Researcher: The target is a bacterial toxin.

Target sequence: MRVETSIDLPAEPERCFALVTDPERLGEWVTIHERIVEAPRLPLAKGAEMVQVLRLAGRGVEVRWRVEKLDPPRLIEWLGRGPLGSRARALYRLEPLGNGRTRFEYLNEFDLPGGPLGKVAARSVAPLARRETDASLERLRALIERES

Starting binder: MSEELTPEEREAFEDFGEFLKVFAEEIKIYKDEEKREWAFELKEIVLNAFMEQVAEFEEERKKRQ

The two are predicted to dock like this:
Amino acid sequence: MRVETSIDLPAEPERCFALVTDPERLGEWVTIHERIVEAPRLPLAKGAEMVQVLRLAGRGVEVRWRVEKLDPPRLIEWLGRGPLGSRARALYRLEPLGNGRTRFEYLNEFDLPGGPLGKVAARSVAPLARRETDASLERLRALIERES
Amino acid sequence: MSEELTPEEREAFEDFGEFLKVFAEEIKIYKDEEKREWAFELKEIVLNAFMEQVAEFEEERKKRQ
Repeated sequence: MRVETSIDLPAEPERCFALVTDPERLGEWVTIHERIVEAPRLPLAKGAEMVQVLRLAGRGVEVRWRVEKLDPPRLIEWLGRGPLGSRARALYRLEPLGNGRTRFEYLNEFDLPGGPLGKVAARSVAPLARRETDASLERLRALIERES
Repeated sequence: MSEELTPEEREAFEDFGEFLKVFAEEIKIYKDEEKREWAFELKEIVLNAFMEQVAEFEEERKKRQ
């Protein structure tokens, strides 16, 4: 299952990147973020790991993330492992728009374990995942506006 | 007739129905305890997600009134 979307942020790429890569601020904008079980070493580098609980549809799911790519202030990619060896991918890409603005491109891919059951479950969960992603990006924009 | 459902609503009900069919078949053959526990957890996630969609559909209908 794949969620791709973008939003324009009223801040320079460096400021946006610092905010979206700060583990302590995930709860301020990621609507499904519940808590960090294991924090990554800072500053982030390739191979850094984080264990996060995400709450989707009222149920907590633990994901172990590892930084796969890191190119500040332009890009970070996380690869994740969830229940029963399920896989996830989160990619944040930031492109300068000029005039102190940034385009934040968000990509998330994940599978649900269970073969046929996971496939059909993903179709039912996808609309919720898209809604939560859109809400999270709006929270991020509002957060940046408020701190401007 | 089912003329009152939007394509989005129809798709949601169909996806949920397909999930329930596959769940019923897969749980008969799952013997691994961890797989069974995850299957039931997944069922709860899907049910809750579906109920949230239904609530959203009701809100959208109100906006169209």

Modeller: All structures and binding outcomes here are computed, not measured.

Researcher: Binder E41 forms a salt bridge with target R59, while binder N48 touches target A57 and hydrogen-bonds to its backbone. Would E41K+N48S be preferred over the starting design?

Modeller: No, neither is predicted to bind better, so the start remains the baseline. K41 hydrogen-bonds to the backbone of target G60, and S48 still touches A57. The two original polar links seem dispensable, or their loss is offset.

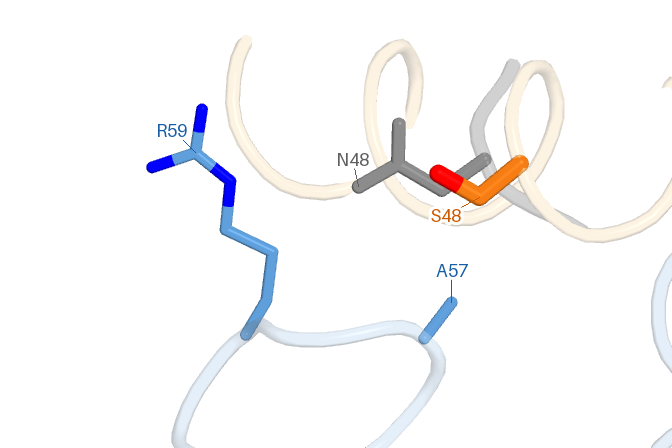
N48S near target A57 and R59, with the old side chain gray, the new one orange and target residues blue. The close-ups each come from a single predicted structure, whose polar contacts are dashed; the text counts only contacts that most of the models share.

Researcher: Binder E26 grazes target P116 and L117, and binder K35 grazes target L84. Would E26W+K35E make a stronger or weaker binder?

Modeller: Neither; predicted binding is comparable. W26 packs against L117 and E35 against L84, but binder Y30 loses its hydrogen bond to the backbone of target G114. Gains and losses may cancel.

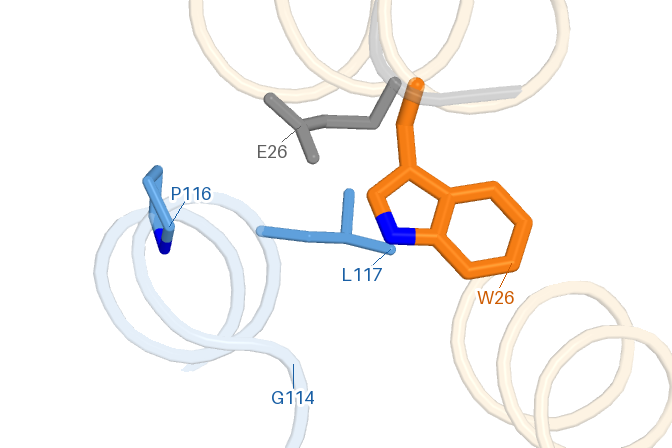
E26W beside target G114, P116 and L117.

Researcher: Binder E52 pairs with target R131 but sits near the like-charged target E132. Does E52K undermine what the baseline does well?

Modeller: No, it keeps pace in the predictions. K52 pairs with E132 and touches target L128, while binder D15 gains a backbone hydrogen bond with target S124. With both charges nearby, the reversal probably just exchanges partners.

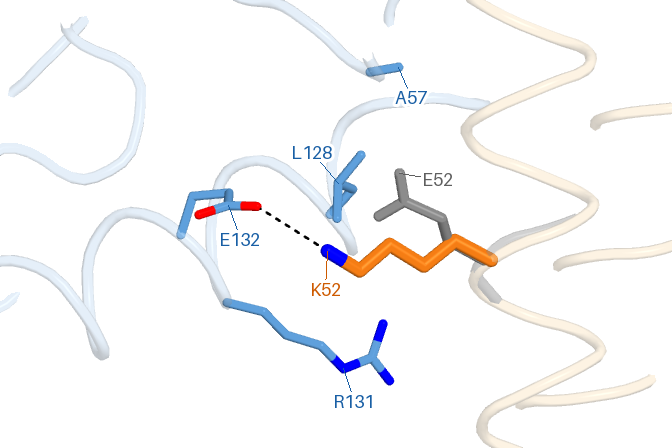
E52K among target A57, L128, R131 and E132.

Researcher: Binder F19 rests on target L117, V120 and A121, and binder E41 pairs with target R59. Is binding impaired by F19W+E41F?

Modeller: Yes, severely, in the prediction. No reliable bound arrangement emerges. Tryptophan may be too bulky for that hydrophobic patch, though this mutant cannot separate the two mutations.

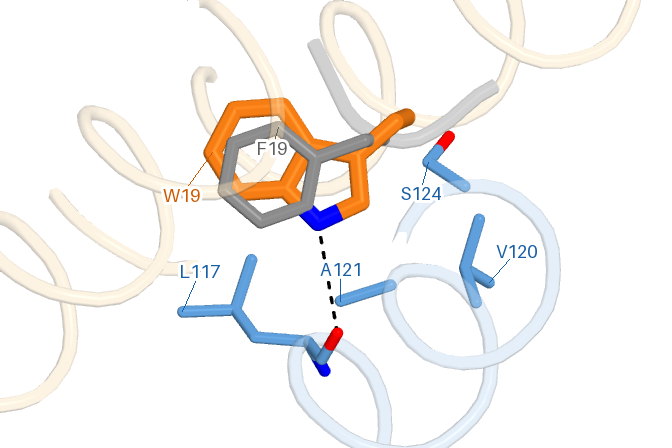
F19W with target L117, V120, A121 and S124.

Researcher: Binder D15 lies against target R123 and forms a salt bridge with it. Would D15W+F19Q, which also replaces the ring on target L117, V120 and A121, be preferred?

Modeller: No, the baseline is predicted to bind far better, and the mutant cannot be placed with confidence. Removing a charge pair and putting a polar amide on a greasy patch could each be costly.

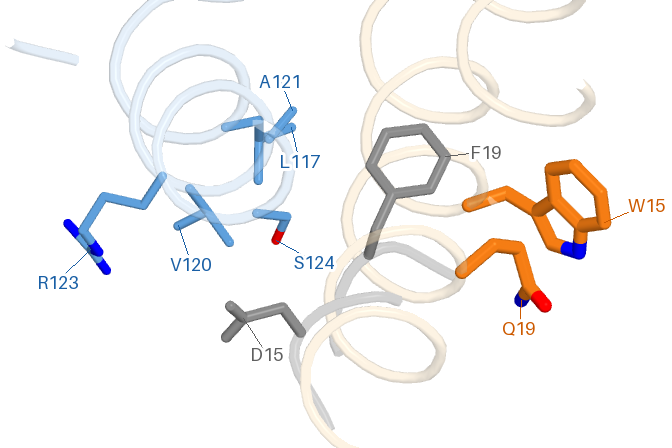
D15W+F19Q with target L117, V120, A121, R123 and S124.

Researcher: Binder E34 touches target L84. Would F19Y+E34I, which also adds a hydroxyl to the ring on target L117, come out stronger or weaker?

Modeller: Much weaker, by prediction, again without a trustworthy complex. The hydroxyl may lack a partner in those nonpolar surroundings, but E34I could share the blame.

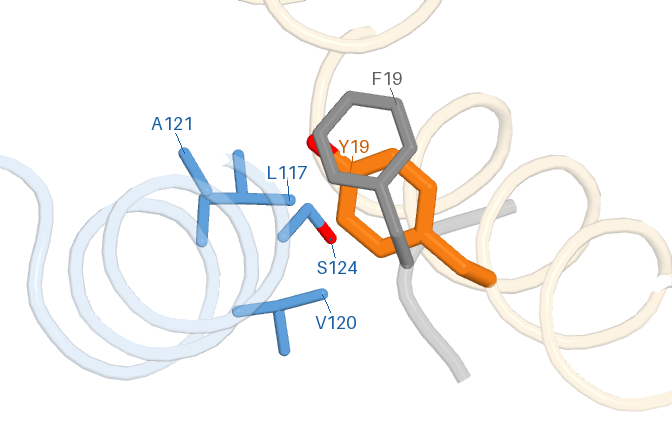
F19Y with target L117, V120, A121 and S124.

Researcher: Binder E18 touches target V120, as F19 does. Does E18R+F19Y undermine the baseline?

Modeller: Yes, predicted binding falls. Both new residues keep the old contacts, but R18 brings positive charge near target R123. Binder E11 gains a salt bridge with R123, while binder W38 loses its hydrogen bond to target P113 and binder L42 leaves target L117. Every F19 replacement fares worse, suggesting phenylalanine fits best, although none appears alone.

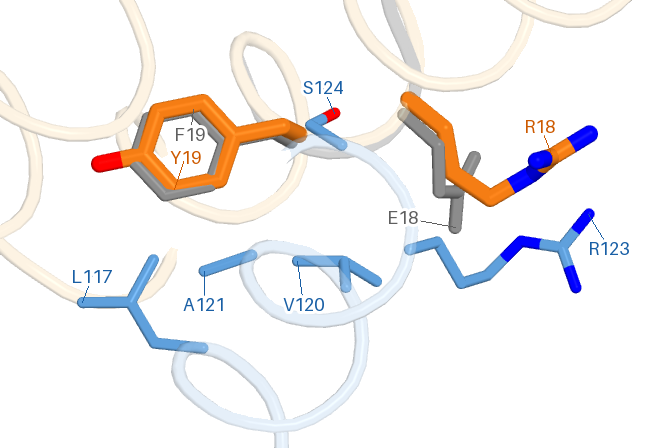
E18R+F19Y with target L117, V120, A121, R123 and S124.

Researcher: Binder F16 only brushes target S124, and binder E26 is at the fringe of target P116 and L117. Is binding impaired by F16Q+E26V?

Modeller: Yes, the prediction is poorer. Q16 still brushes S124 and V26 now packs against L117, so the contacts don't explain it. F16 might support the binder's own fold.

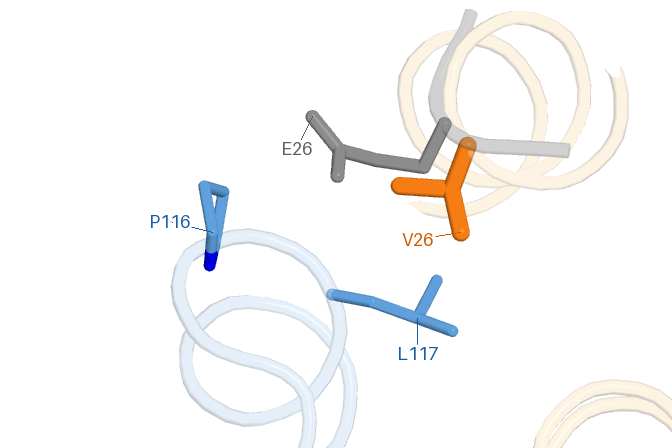
E26V beside target P116 and L117.

Researcher: Binder Q53, on the second helix, lies against target P127. Would Q53L be preferred?

Modeller: Yes, it is predicted to bind better and becomes the baseline. L53 touches both P127 and target R131; leucine probably suits the proline ring and arginine's hydrocarbon stem better than an amide does. Binder E8 gains a salt bridge with R131, and binder W38 adds contacts with target L84 and G114, although binder E18, Y30 and E34 lose contacts.

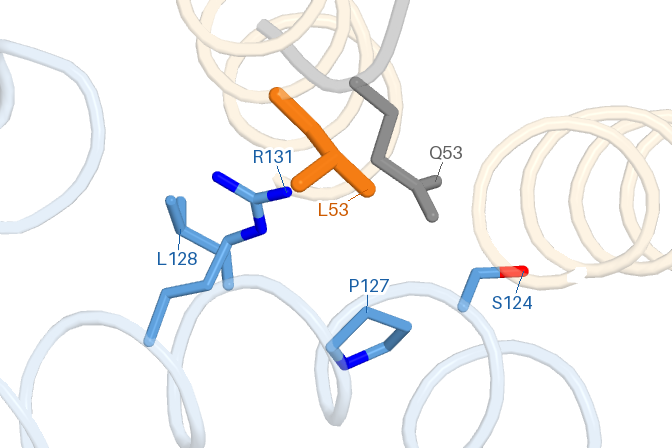
Q53L with target S124, P127, L128 and R131.

Researcher: In this baseline, binder F57 leans on target R131. Would F57Y be stronger or weaker?

Modeller: Weaker, as modelled. Y57 still touches R131, but binder L53 no longer does, and binder L42 leaves target L84. Other contacts are gained, so the cause is unclear; the hydroxyl may disturb packing around the arginine.

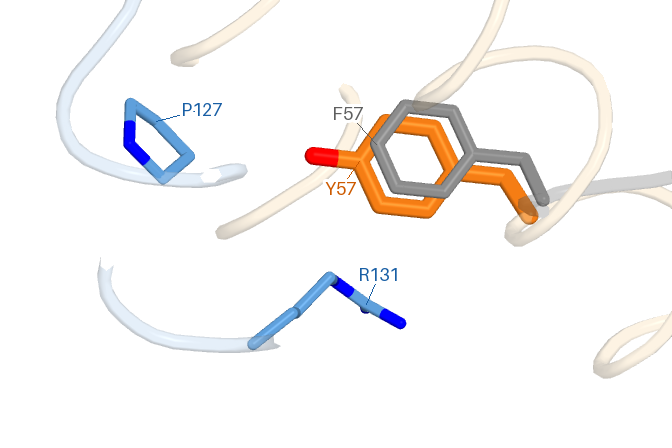
F57Y beside target P127 and R131.

Researcher: Binder E41 now touches target L84, while binder E26 still skims target P116 and L117. Does E26Y+E41F undermine the baseline?

Modeller: No, it is predicted to build on it, and both mutations join Q53L in the new baseline. Y26 packs against L117, and F41 against target R59 and P83. Binder W38 reaches target L112, and its backbone hydrogen bond moves from L84 to target P113. The rings plausibly cover these surfaces better than glutamates, though neither earns credit alone. Since F41 is tolerated here, F19W looks the likelier culprit in F19W+E41F.

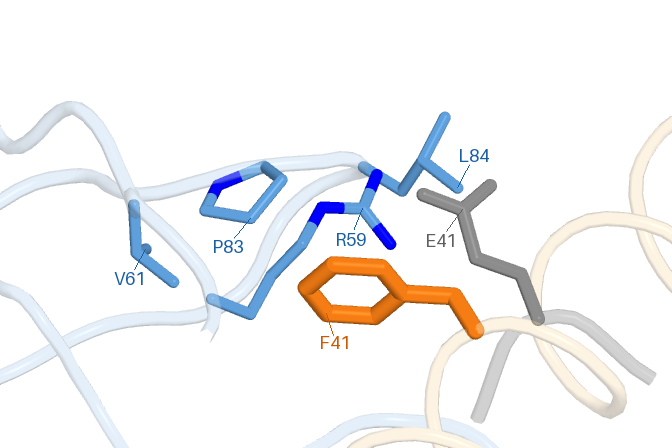
E41F with target R59, V61, P83 and L84.

Researcher: Binder V22 sits against target P116, L117 and V120, and binder Y26 against L117. Is binding impaired by V22F+Y26F?

Modeller: Yes, it is expected to weaken. Both phenylalanines keep those partners, but binder F23 loses L117. The larger residue at 22 may crowd its neighbour out, though losing the Y26 hydroxyl could also matter.

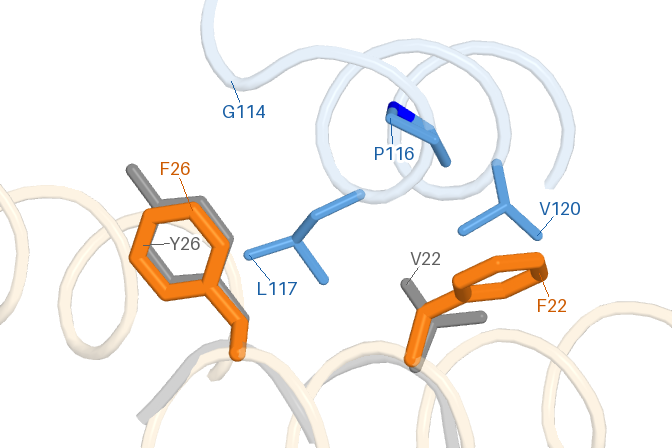
V22F+Y26F with target G114, P116, L117 and V120.

Researcher: Binder W38 contacts target L84, L112 and P113 and hydrogen-bonds to the P113 backbone. Binder I45 lies along target R59. Would W38F+I45R be preferred?

Modeller: No, the baseline is far ahead in predicted binding, and the mutant has no dependable docking position. Phenylalanine lacks tryptophan's hydrogen-bond donor, and R45 would put positive charge beside R59. Either could be responsible.

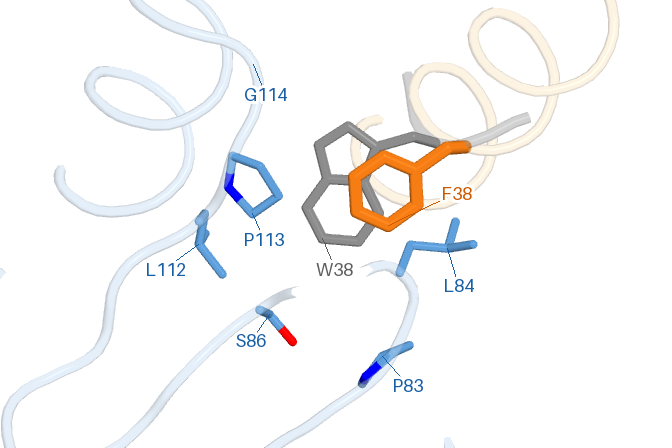
W38F laid onto the earlier design's pose, with target P83, L84, S86, L112, P113 and G114.

Researcher: Binder L53 currently covers target P127 and L128. Is L53A stronger or weaker?

Modeller: Weaker, according to the prediction. A53 makes no lasting target contact, binder E8 and F57 lose target R131, and binder F41 loses target P83. Together with Q53L, this suggests the position needs both nonpolar character and reach.

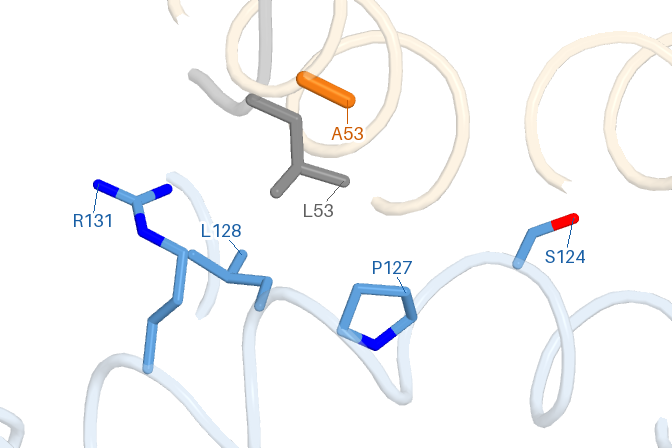
L53A with target S124, P127, L128 and R131.

Researcher: Binder F41 spans target R59 and P83, and binder V46 meets target A121 and S124. Does F41L+V46M undermine the baseline?

Modeller: Yes, predicted binding drops sharply. L41 keeps only R59, and M46 trades S124 for target V125. Binder D15, F23 and A49 also lose contacts with that target helix. The longer methionine may wedge the surfaces apart, but the lost ring could contribute.

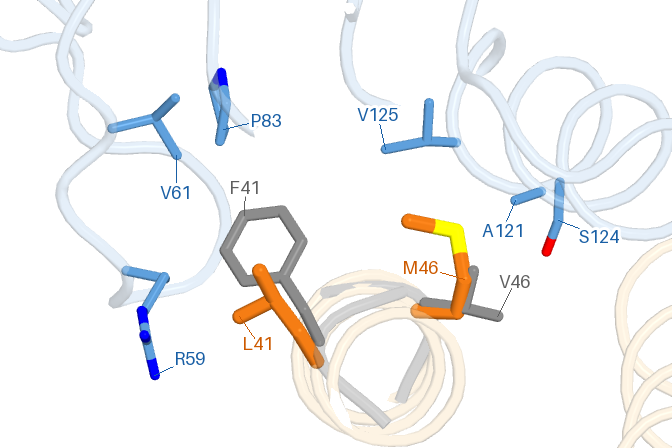
F41L+V46M with target R59, V61, P83, A121, S124 and V125.

Researcher: Binder E44 lies against target R59 and forms a salt bridge with it. Is binding impaired by E44Y?

Modeller: Yes, heavily, in the prediction, which offers no convincing complex. This single mutation suggests R59 needs its acidic partner, particularly with E41 gone, or that a ring doesn't fit here.

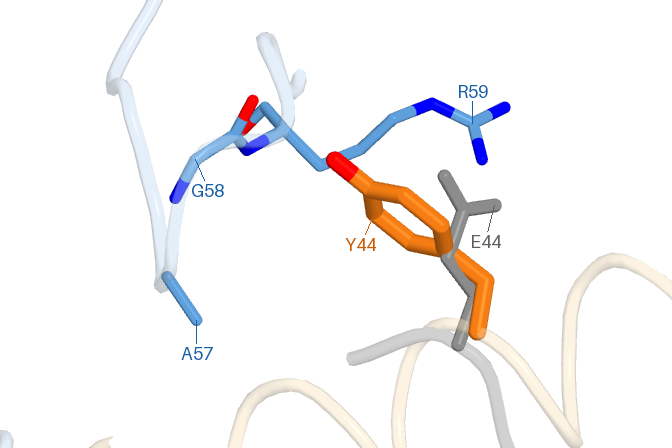
E44Y laid onto the earlier design's pose, with target A57, G58 and R59.

Researcher: Which design is best overall?

Modeller: The one carrying E26Y+E41F+Q53L. It is predicted to bind far better than the start, with a confidently modelled interface.

Final binder: MSEELTPEEREAFEDFGEFLKVFAEYIKIYKDEEKREWAFFLKEIVLNAFMELVAEFEEERKKRQ

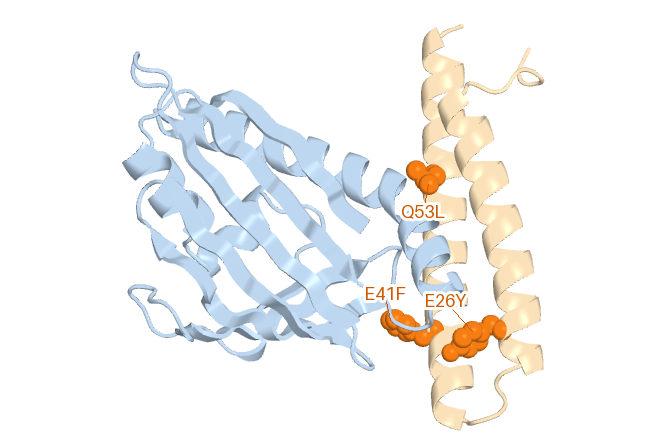
The whole final complex, target pale blue and binder pale orange, with side chains that differ from the start as orange spheres.

Researcher: What does this target want from a binder?

Modeller: The predictions favor hydrophobic cover for the target's L117, V120 and A121, supplied by binder F19, V22, F23, Y26, L42 and V46. They favor binder W38, with its hydrogen-bond donor, against target L84, L112 and P113, a ring at binder 41 by target R59 and P83, and leucine at binder 53 on target P127 and L128. The target's arginines meet acidic binder residues: E44 at R59, D15 at R123, and E8, E56 and E60 at R131, where F57 also packs. Binder 52 accepts either charge.

The clearest things to avoid, each shown by a single mutation, are tyrosine at binder 44 or 57 and alanine at 53. Paired mutations also caution against replacing F19 or W38, enlarging V22 or V46, and adding arginine at binder 18 or 45, beside the target's own arginines.